An arginine, long and positively charged, projected from one of the target's helices, amid a mix of polar and small hydrophobic side chains. The target was a MarR family transcriptional regulator from Lactobacillaceae, and its partner was an 86-residue minibinder.

Target sequence: MLIGRLVKQANNAMNQEMNAFAQQYGLTGTQMSIIDFLTHFPGNSCDQHQIENEFGIKRSTTTVLLQRMAKKNLIERYPSPEDRRQKIVTLTAEGQKLSSDVSAYITQYEEKLKADFSEQDISKIKRFLSTMIKEK

Starting binder sequence: SDDLSLEEKEKYLERIFNVAEMFGLVDFVGGFLASVAGEPEDSVEQAAEKVNRKNLLDLAKFLKKVMKQNGITDLKLIEEVVKELQ

Co-folded model of the target and the binder:
Amino acid sequence: MLIGRLVKQANNAMNQEMNAFAQQYGLTGTQMSIIDFLTHFPGNSCDQHQIENEFGIKRSTTTVLLQRMAKKNLIERYPSPEDRRQKIVTLTAEGQKLSSDVSAYITQYEEKLKADFSEQDISKIKRFLSTMIKEK
Amino acid sequence: SDDLSLEEKEKYLERIFNVAEMFGLVDFVGGFLASVAGEPEDSVEQAAEKVNRKNLLDLAKFLKKVMKQNGITDLKLIEEVVKELQ
């Protein structure tokens, strides 16, 4: 099997497992990633454009994702006092309760990936994947 | 002008985005929607106002095609949307 096909299949498998975990909380894997991202900002709050840039997602797509998360009481989304066209996205207390579980899952998943490999093997794998990401 | 209410169109868009989010394909759905309805600034309601049944069907079929191309076999949810919109 071609290396490129294996990378695609591995990504699909990772996304399916992430979603299986997220479904226990009534979430998608993307929603979990946004919760984790927000925790890296003061007040668990950032501009919607920062989410768009981080995930490489268009504004219309990001608006729908965030409205879905707001309906689940995971975030609040409201106009910026400084620029009414800009939206502020803030993690709710309910969304914050999930952040430690999300971090623990990410750590456990990473350790599972490494379990059968030496540090030297992992370094080679990371170098290979980084080369693919940097290509054009 | 079409036979779907605004509320029905919003619910179909929500179902389609949910499937795309489950499988990491939201950019494909967002790109298709932008090509048909333009970039709404603030809401799914604005997107829903600009789409009709045919646009939603085409979007659902596009997502199903992209799912298959990515080796995803769990197609039940998107196939239900396609069937309902046909």

Every structure and every effect on binding described here came from computation, not experiment.

## Candidate 1: F17->L

The first mutation replaced an aromatic ring in binder helix 1 with a smaller, branched hydrophobe. The starting design could not be placed reliably on the target, so F17 had no assignable contacts. Predicted binding came out about level with the start, which remained the running best. The variant's placement was equally uncertain, so the comparison said little about this position.

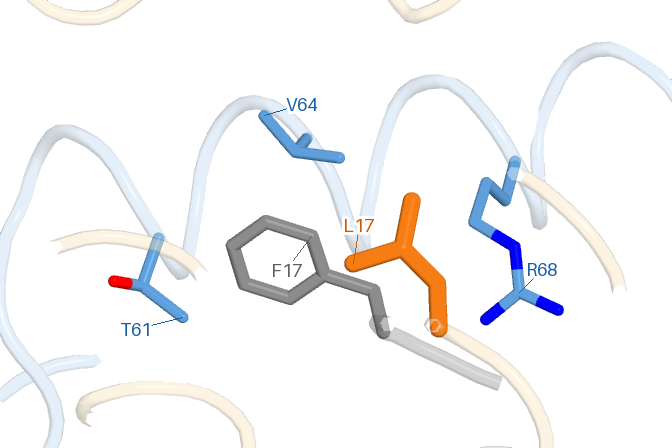
Binder mutation F17->L, with the old side chain in gray, the new one in orange, and target residues T61, V64 and R68 in blue. In every panel, a dashed line is a polar contact in that particular model; a bond that most other predictions lack is treated as absent in the text.

## Candidate 2: D42->N

Binder loop residue D42, also without assignable contacts, became its neutral amide counterpart. The prediction was that this variant bound far better, and it became the running best. The complex now had a defined arrangement, with a backbone hydrogen bond from N42 to target Q67. Since aspartate has the same backbone, the likelier benefit was the removal of a negative charge.

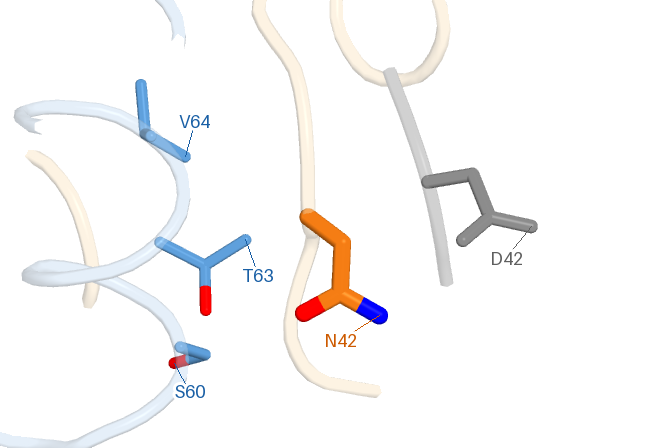
D42->N near target S60, T63 and V64, with the old binder laid onto the new pose.

## Candidate 3: G30->S

G30, in binder helix 2, only grazed target T61 before it was changed to serine. Modelled association was strongly disfavored relative to the running best. S30 found no steady partner. Binder N70 gained a hydrogen bond to target K8, but binder V26 and D27 lost their packing against target I57, and D27 lost its hydrogen bond to the target K58 backbone. Even a small side chain may have pushed helix 2 away from that target loop.

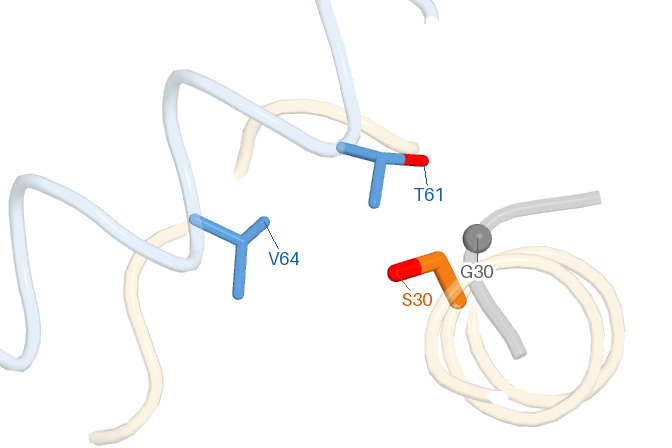
G30->S beside target T61 and V64.

## Candidate 4: E14->R

This mutation reversed the charge of E14 in binder helix 1, which lay against target R68 and formed a salt bridge with it. The variant was expected to bind far more weakly than the running best. No dependable placement survived, probably because an attractive pair had become two mutually repelling arginines.

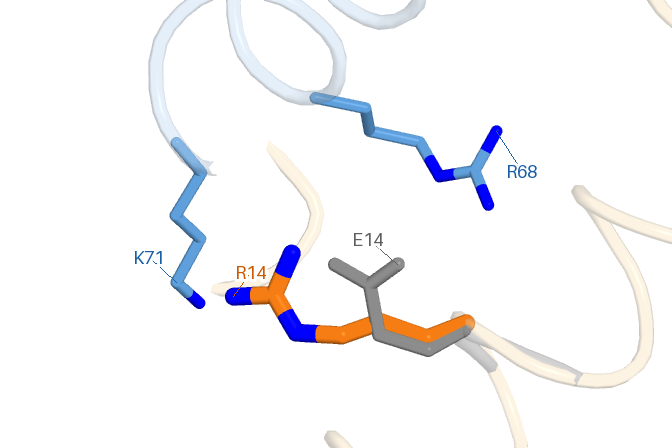
E14->R near target R68 and K71, with the variant laid onto the earlier design's pose.

## Candidate 5: M22->R

M22, in binder helix 1, rested against target N19 and T28 and made a backbone hydrogen bond to N19. Arginine here sharply reduced predicted binding. The binder no longer settled into a clear position, suggesting that a spot suited to a flexible, nonpolar side chain could not accommodate a bulkier, charged one.

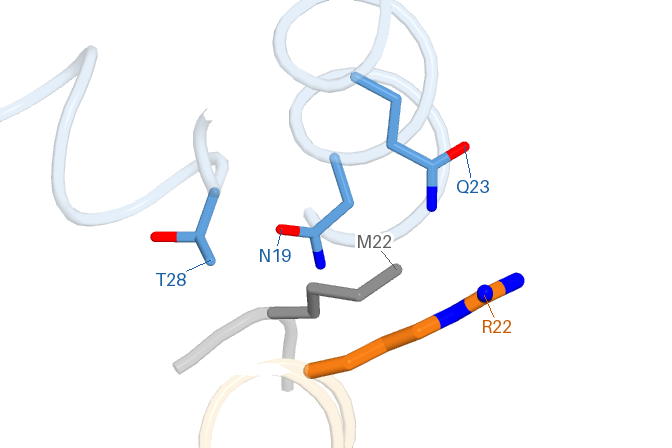
M22->R with target N19, Q23 and T28.

## Candidate 6: E21->L

E21, in binder helix 1, hydrogen-bonded to target T28 and Q31, packed against T28 and L65, and formed a salt bridge with R68; its backbone also bonded to target T30. Given leucine instead, the binder was predicted to bind far worse. Its placement became uncertain. Leucine offered hydrophobic surface but presumably could not replace the carboxylate's polar network.

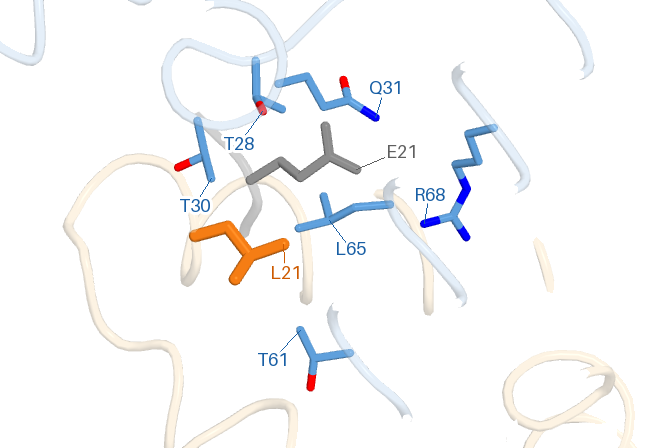
E21->L among target T28, T30, Q31, T61, L65 and R68.

## Candidate 7: N18->E

N18, in binder helix 1, had only marginal contact with target T28 and R68. When binding was computed for the glutamate variant, the result was a loss relative to the running best. E18 likewise just brushed those residues and made no salt bridge. A negative charge near the arginine was apparently not sufficient by itself.

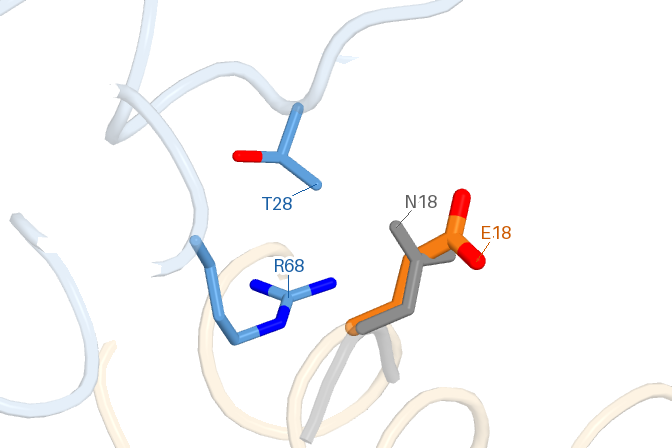
N18->E beside target T28 and R68.

## Candidate 8: E21->V

Valine replaced binder E21, the residue that engaged target T28, T30, Q31, L65 and R68. The modelled verdict was much weaker binding, and again no reliable complex emerged. Two hydrophobes of different size had now fared alike, pointing to the missing charge and hydrogen bonds as the likely cause.

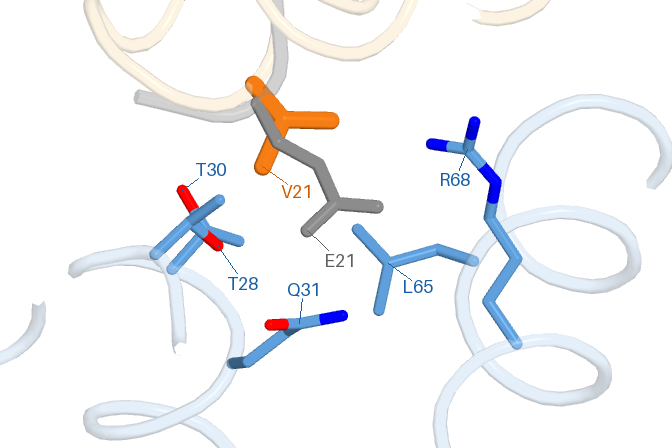
E21->V among target T28, T30, Q31, L65 and R68.

## Candidate 9: N18->D

Binder N18, still only skimming target T28 and R68, became aspartate. Predicted association was favored over the running best, and the mutation was carried forward alongside D42->N. D18 packed against target T28 and formed a salt bridge with R68, while binder E14 traded its packing on R68 for a backbone hydrogen bond to it. Glutamate had supplied the same charge without benefit, so the shorter side chain probably positioned the carboxylate better.

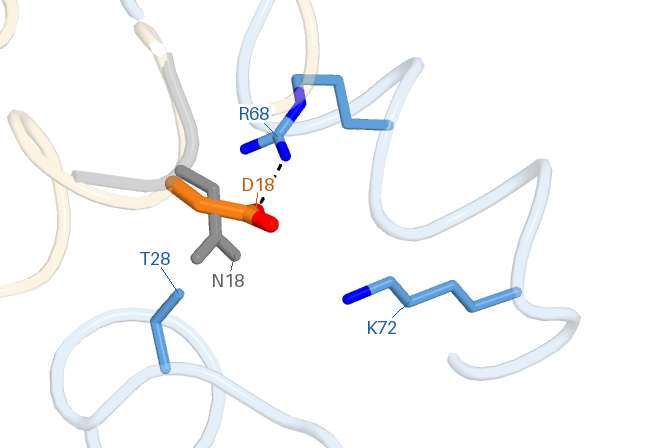
N18->D with target T28, R68 and K72.

## Candidate 10: F23->Y

This mutation added a hydroxyl to F23 in binder helix 1, a ring in faint contact with target N15, Q16 and N19. The variant was expected to bind more weakly than the running best. Y23 still grazed target N15 and N19, and so small a change in contacts did not explain the loss.

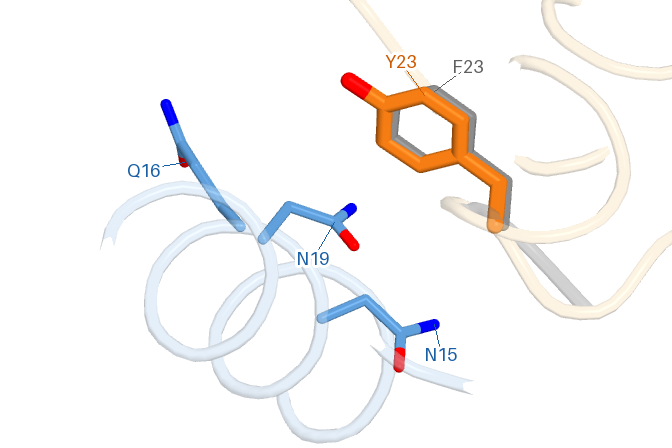
F23->Y near target N15, Q16 and N19.

## Candidate 11: D27->H

D27, in binder helix 2, lay against target I57 and K58 and hydrogen-bonded to the K58 backbone and to T61. Histidine in its place greatly reduced computed binding. H27 kept only a glancing contact with target T61. Farther away, binder E14 lost its backbone bond to target R68, and binder D18 and M22 stopped packing against target T28. The larger ring probably broke the local hydrogen bonds and shifted the whole binder.

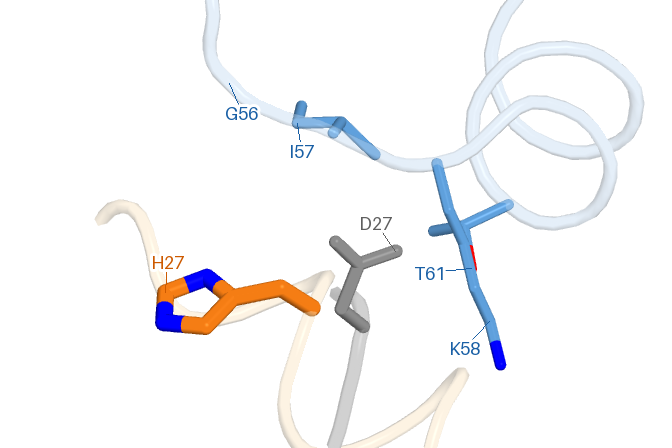
D27->H beside target G56, I57, K58 and T61.

## Candidate 12: E41->I

E41, in a binder loop, lightly touched target S60 and V64. With isoleucine there, the binder was predicted to bind better, and this candidate became the running best. I41 touched the same residues just as lightly, so the contacts did not account for the gain. One possibility was that this loop benefited from shedding another negative charge.

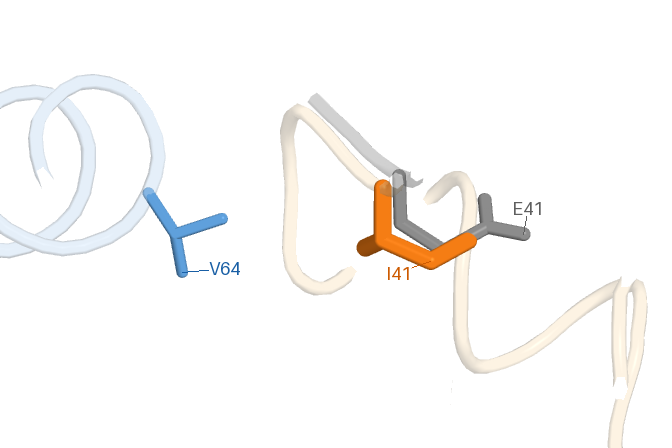
E41->I near target V64.

## Candidate 13: F17->E

In the running best, binder F17 packed against target V64 and R68. Changing it to glutamate gave a loss in predicted binding. E17 still leaned on R68, without a salt bridge, but no longer on V64; binder D27 gained packing against target T61. The ring's nonpolar cover of the valine was probably worth more than another acid near the arginine.

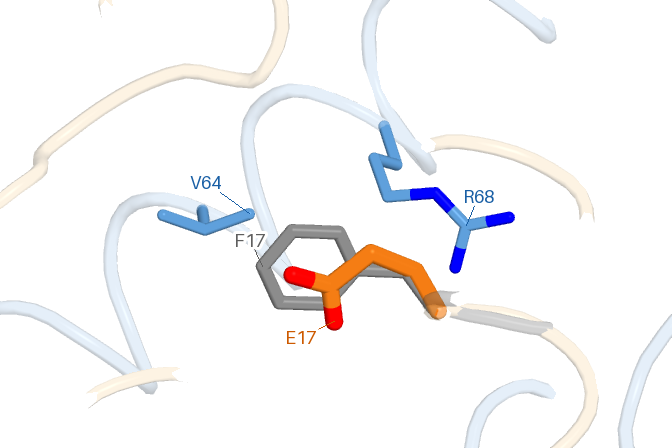
F17->E with target V64 and R68.

## Candidate 14: I72->V

Binder loop residue I72, which scarcely reached target N12, was shortened to valine. The prediction was about the same binding, so the running best stayed as it was. V72 made the same faint contact, consistent with a peripheral position where one carbon mattered little.

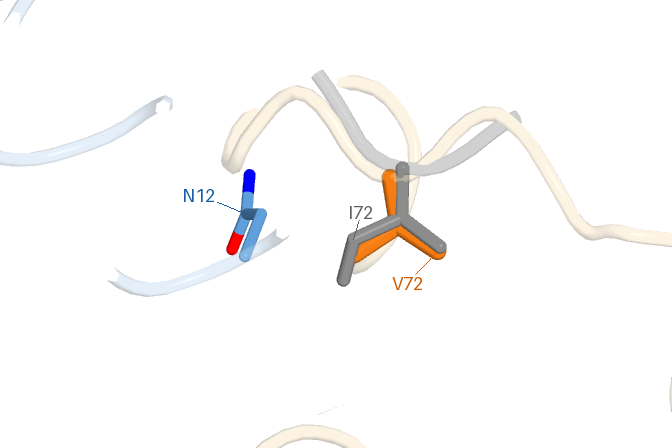
I72->V near target N12.

## Candidate 15: N42->V

By this stage, binder N42 only brushed target S60, T63, V64 and Q67. For the binder carrying valine there, modelled association was on par with the running best, and N42 was retained. V42 packed against target S60 and T63. The similar showing of an amide and a hydrophobe supported the inference that this position mainly needed to avoid aspartate's charge.

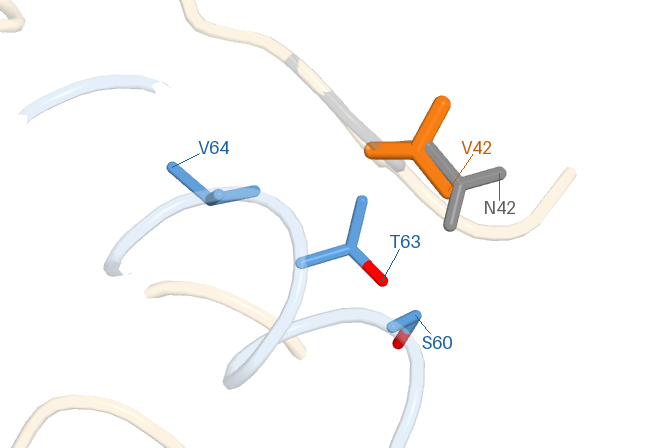
N42->V beside target S60, T63 and V64.

## Candidate 16: D27->V

Valine replaced binder D27, which packed against target I57 and K58 and hydrogen-bonded to the K58 backbone and T61. The variant was expected to bind far more weakly than the running best. V27 merely skimmed target T61. Since a compact hydrophobe failed as histidine had, the position probably required a short hydrogen-bond acceptor, not just a small residue.

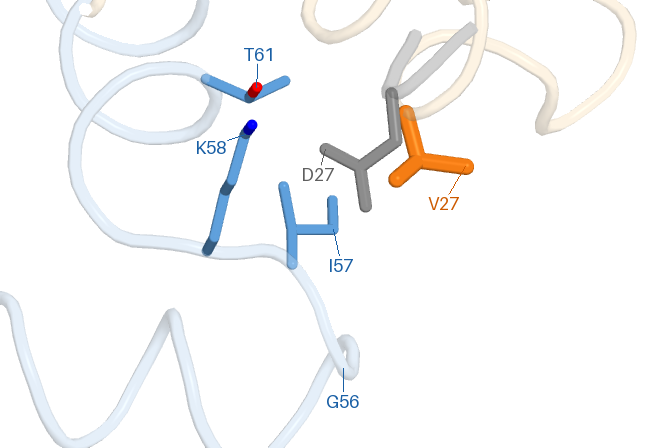
D27->V beside target G56, I57, K58 and T61.

## What the predictions favored

The best design overall was candidate 12, which carried N18->D, E41->I and D42->N. It had a confidently modelled interface and was predicted to bind far better than the start.

Final binder sequence: SDDLSLEEKEKYLERIFDVAEMFGLVDFVGGFLASVAGEPINSVEQAAEKVNRKNLLDLAKFLKKVMKQNGITDLKLIEEVVKELQ

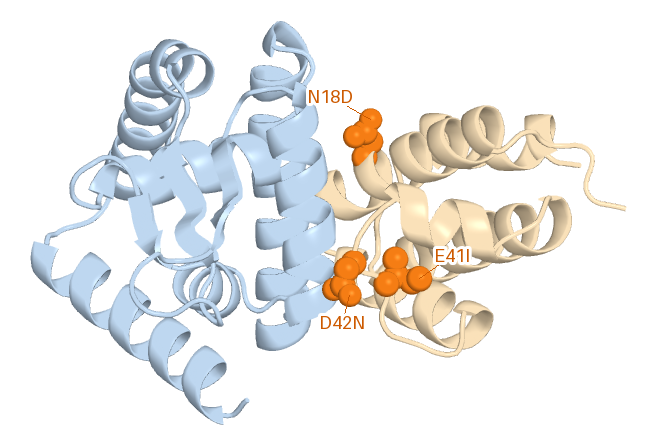
The whole final complex, with the target in pale blue, the binder in pale orange, and side chains that differ from the start as orange spheres.

The predictions favored an acidic face on binder helix 1, with E14, D18 and E21 all forming salt bridges to target R68. Geometry mattered along with charge: position 18 preferred aspartate to glutamate, and E21 also hydrogen-bonded to target T28 and Q31. Beside these acids belonged nonpolar side chains, with binder F17 over target V64 and R68, and binder M22 against target N19 and T28.

On binder helix 2, the favored arrangement was V26 against target I57 and T61, an aspartate at 27 bonding to the target K58 backbone and T61, and glycine at 30. Binder V44, E45 and N70 contacted target R68, K71 and N12 respectively, though their importance went untested. Binder loop positions 41 and 42 did better uncharged than acidic.

For predicted binding, the costliest binder changes were arginine at 14 or 22, loss of the carboxylate at 21 or 27, and serine at 30. Glutamate at 17 or 18 and tyrosine at 23 were also best avoided.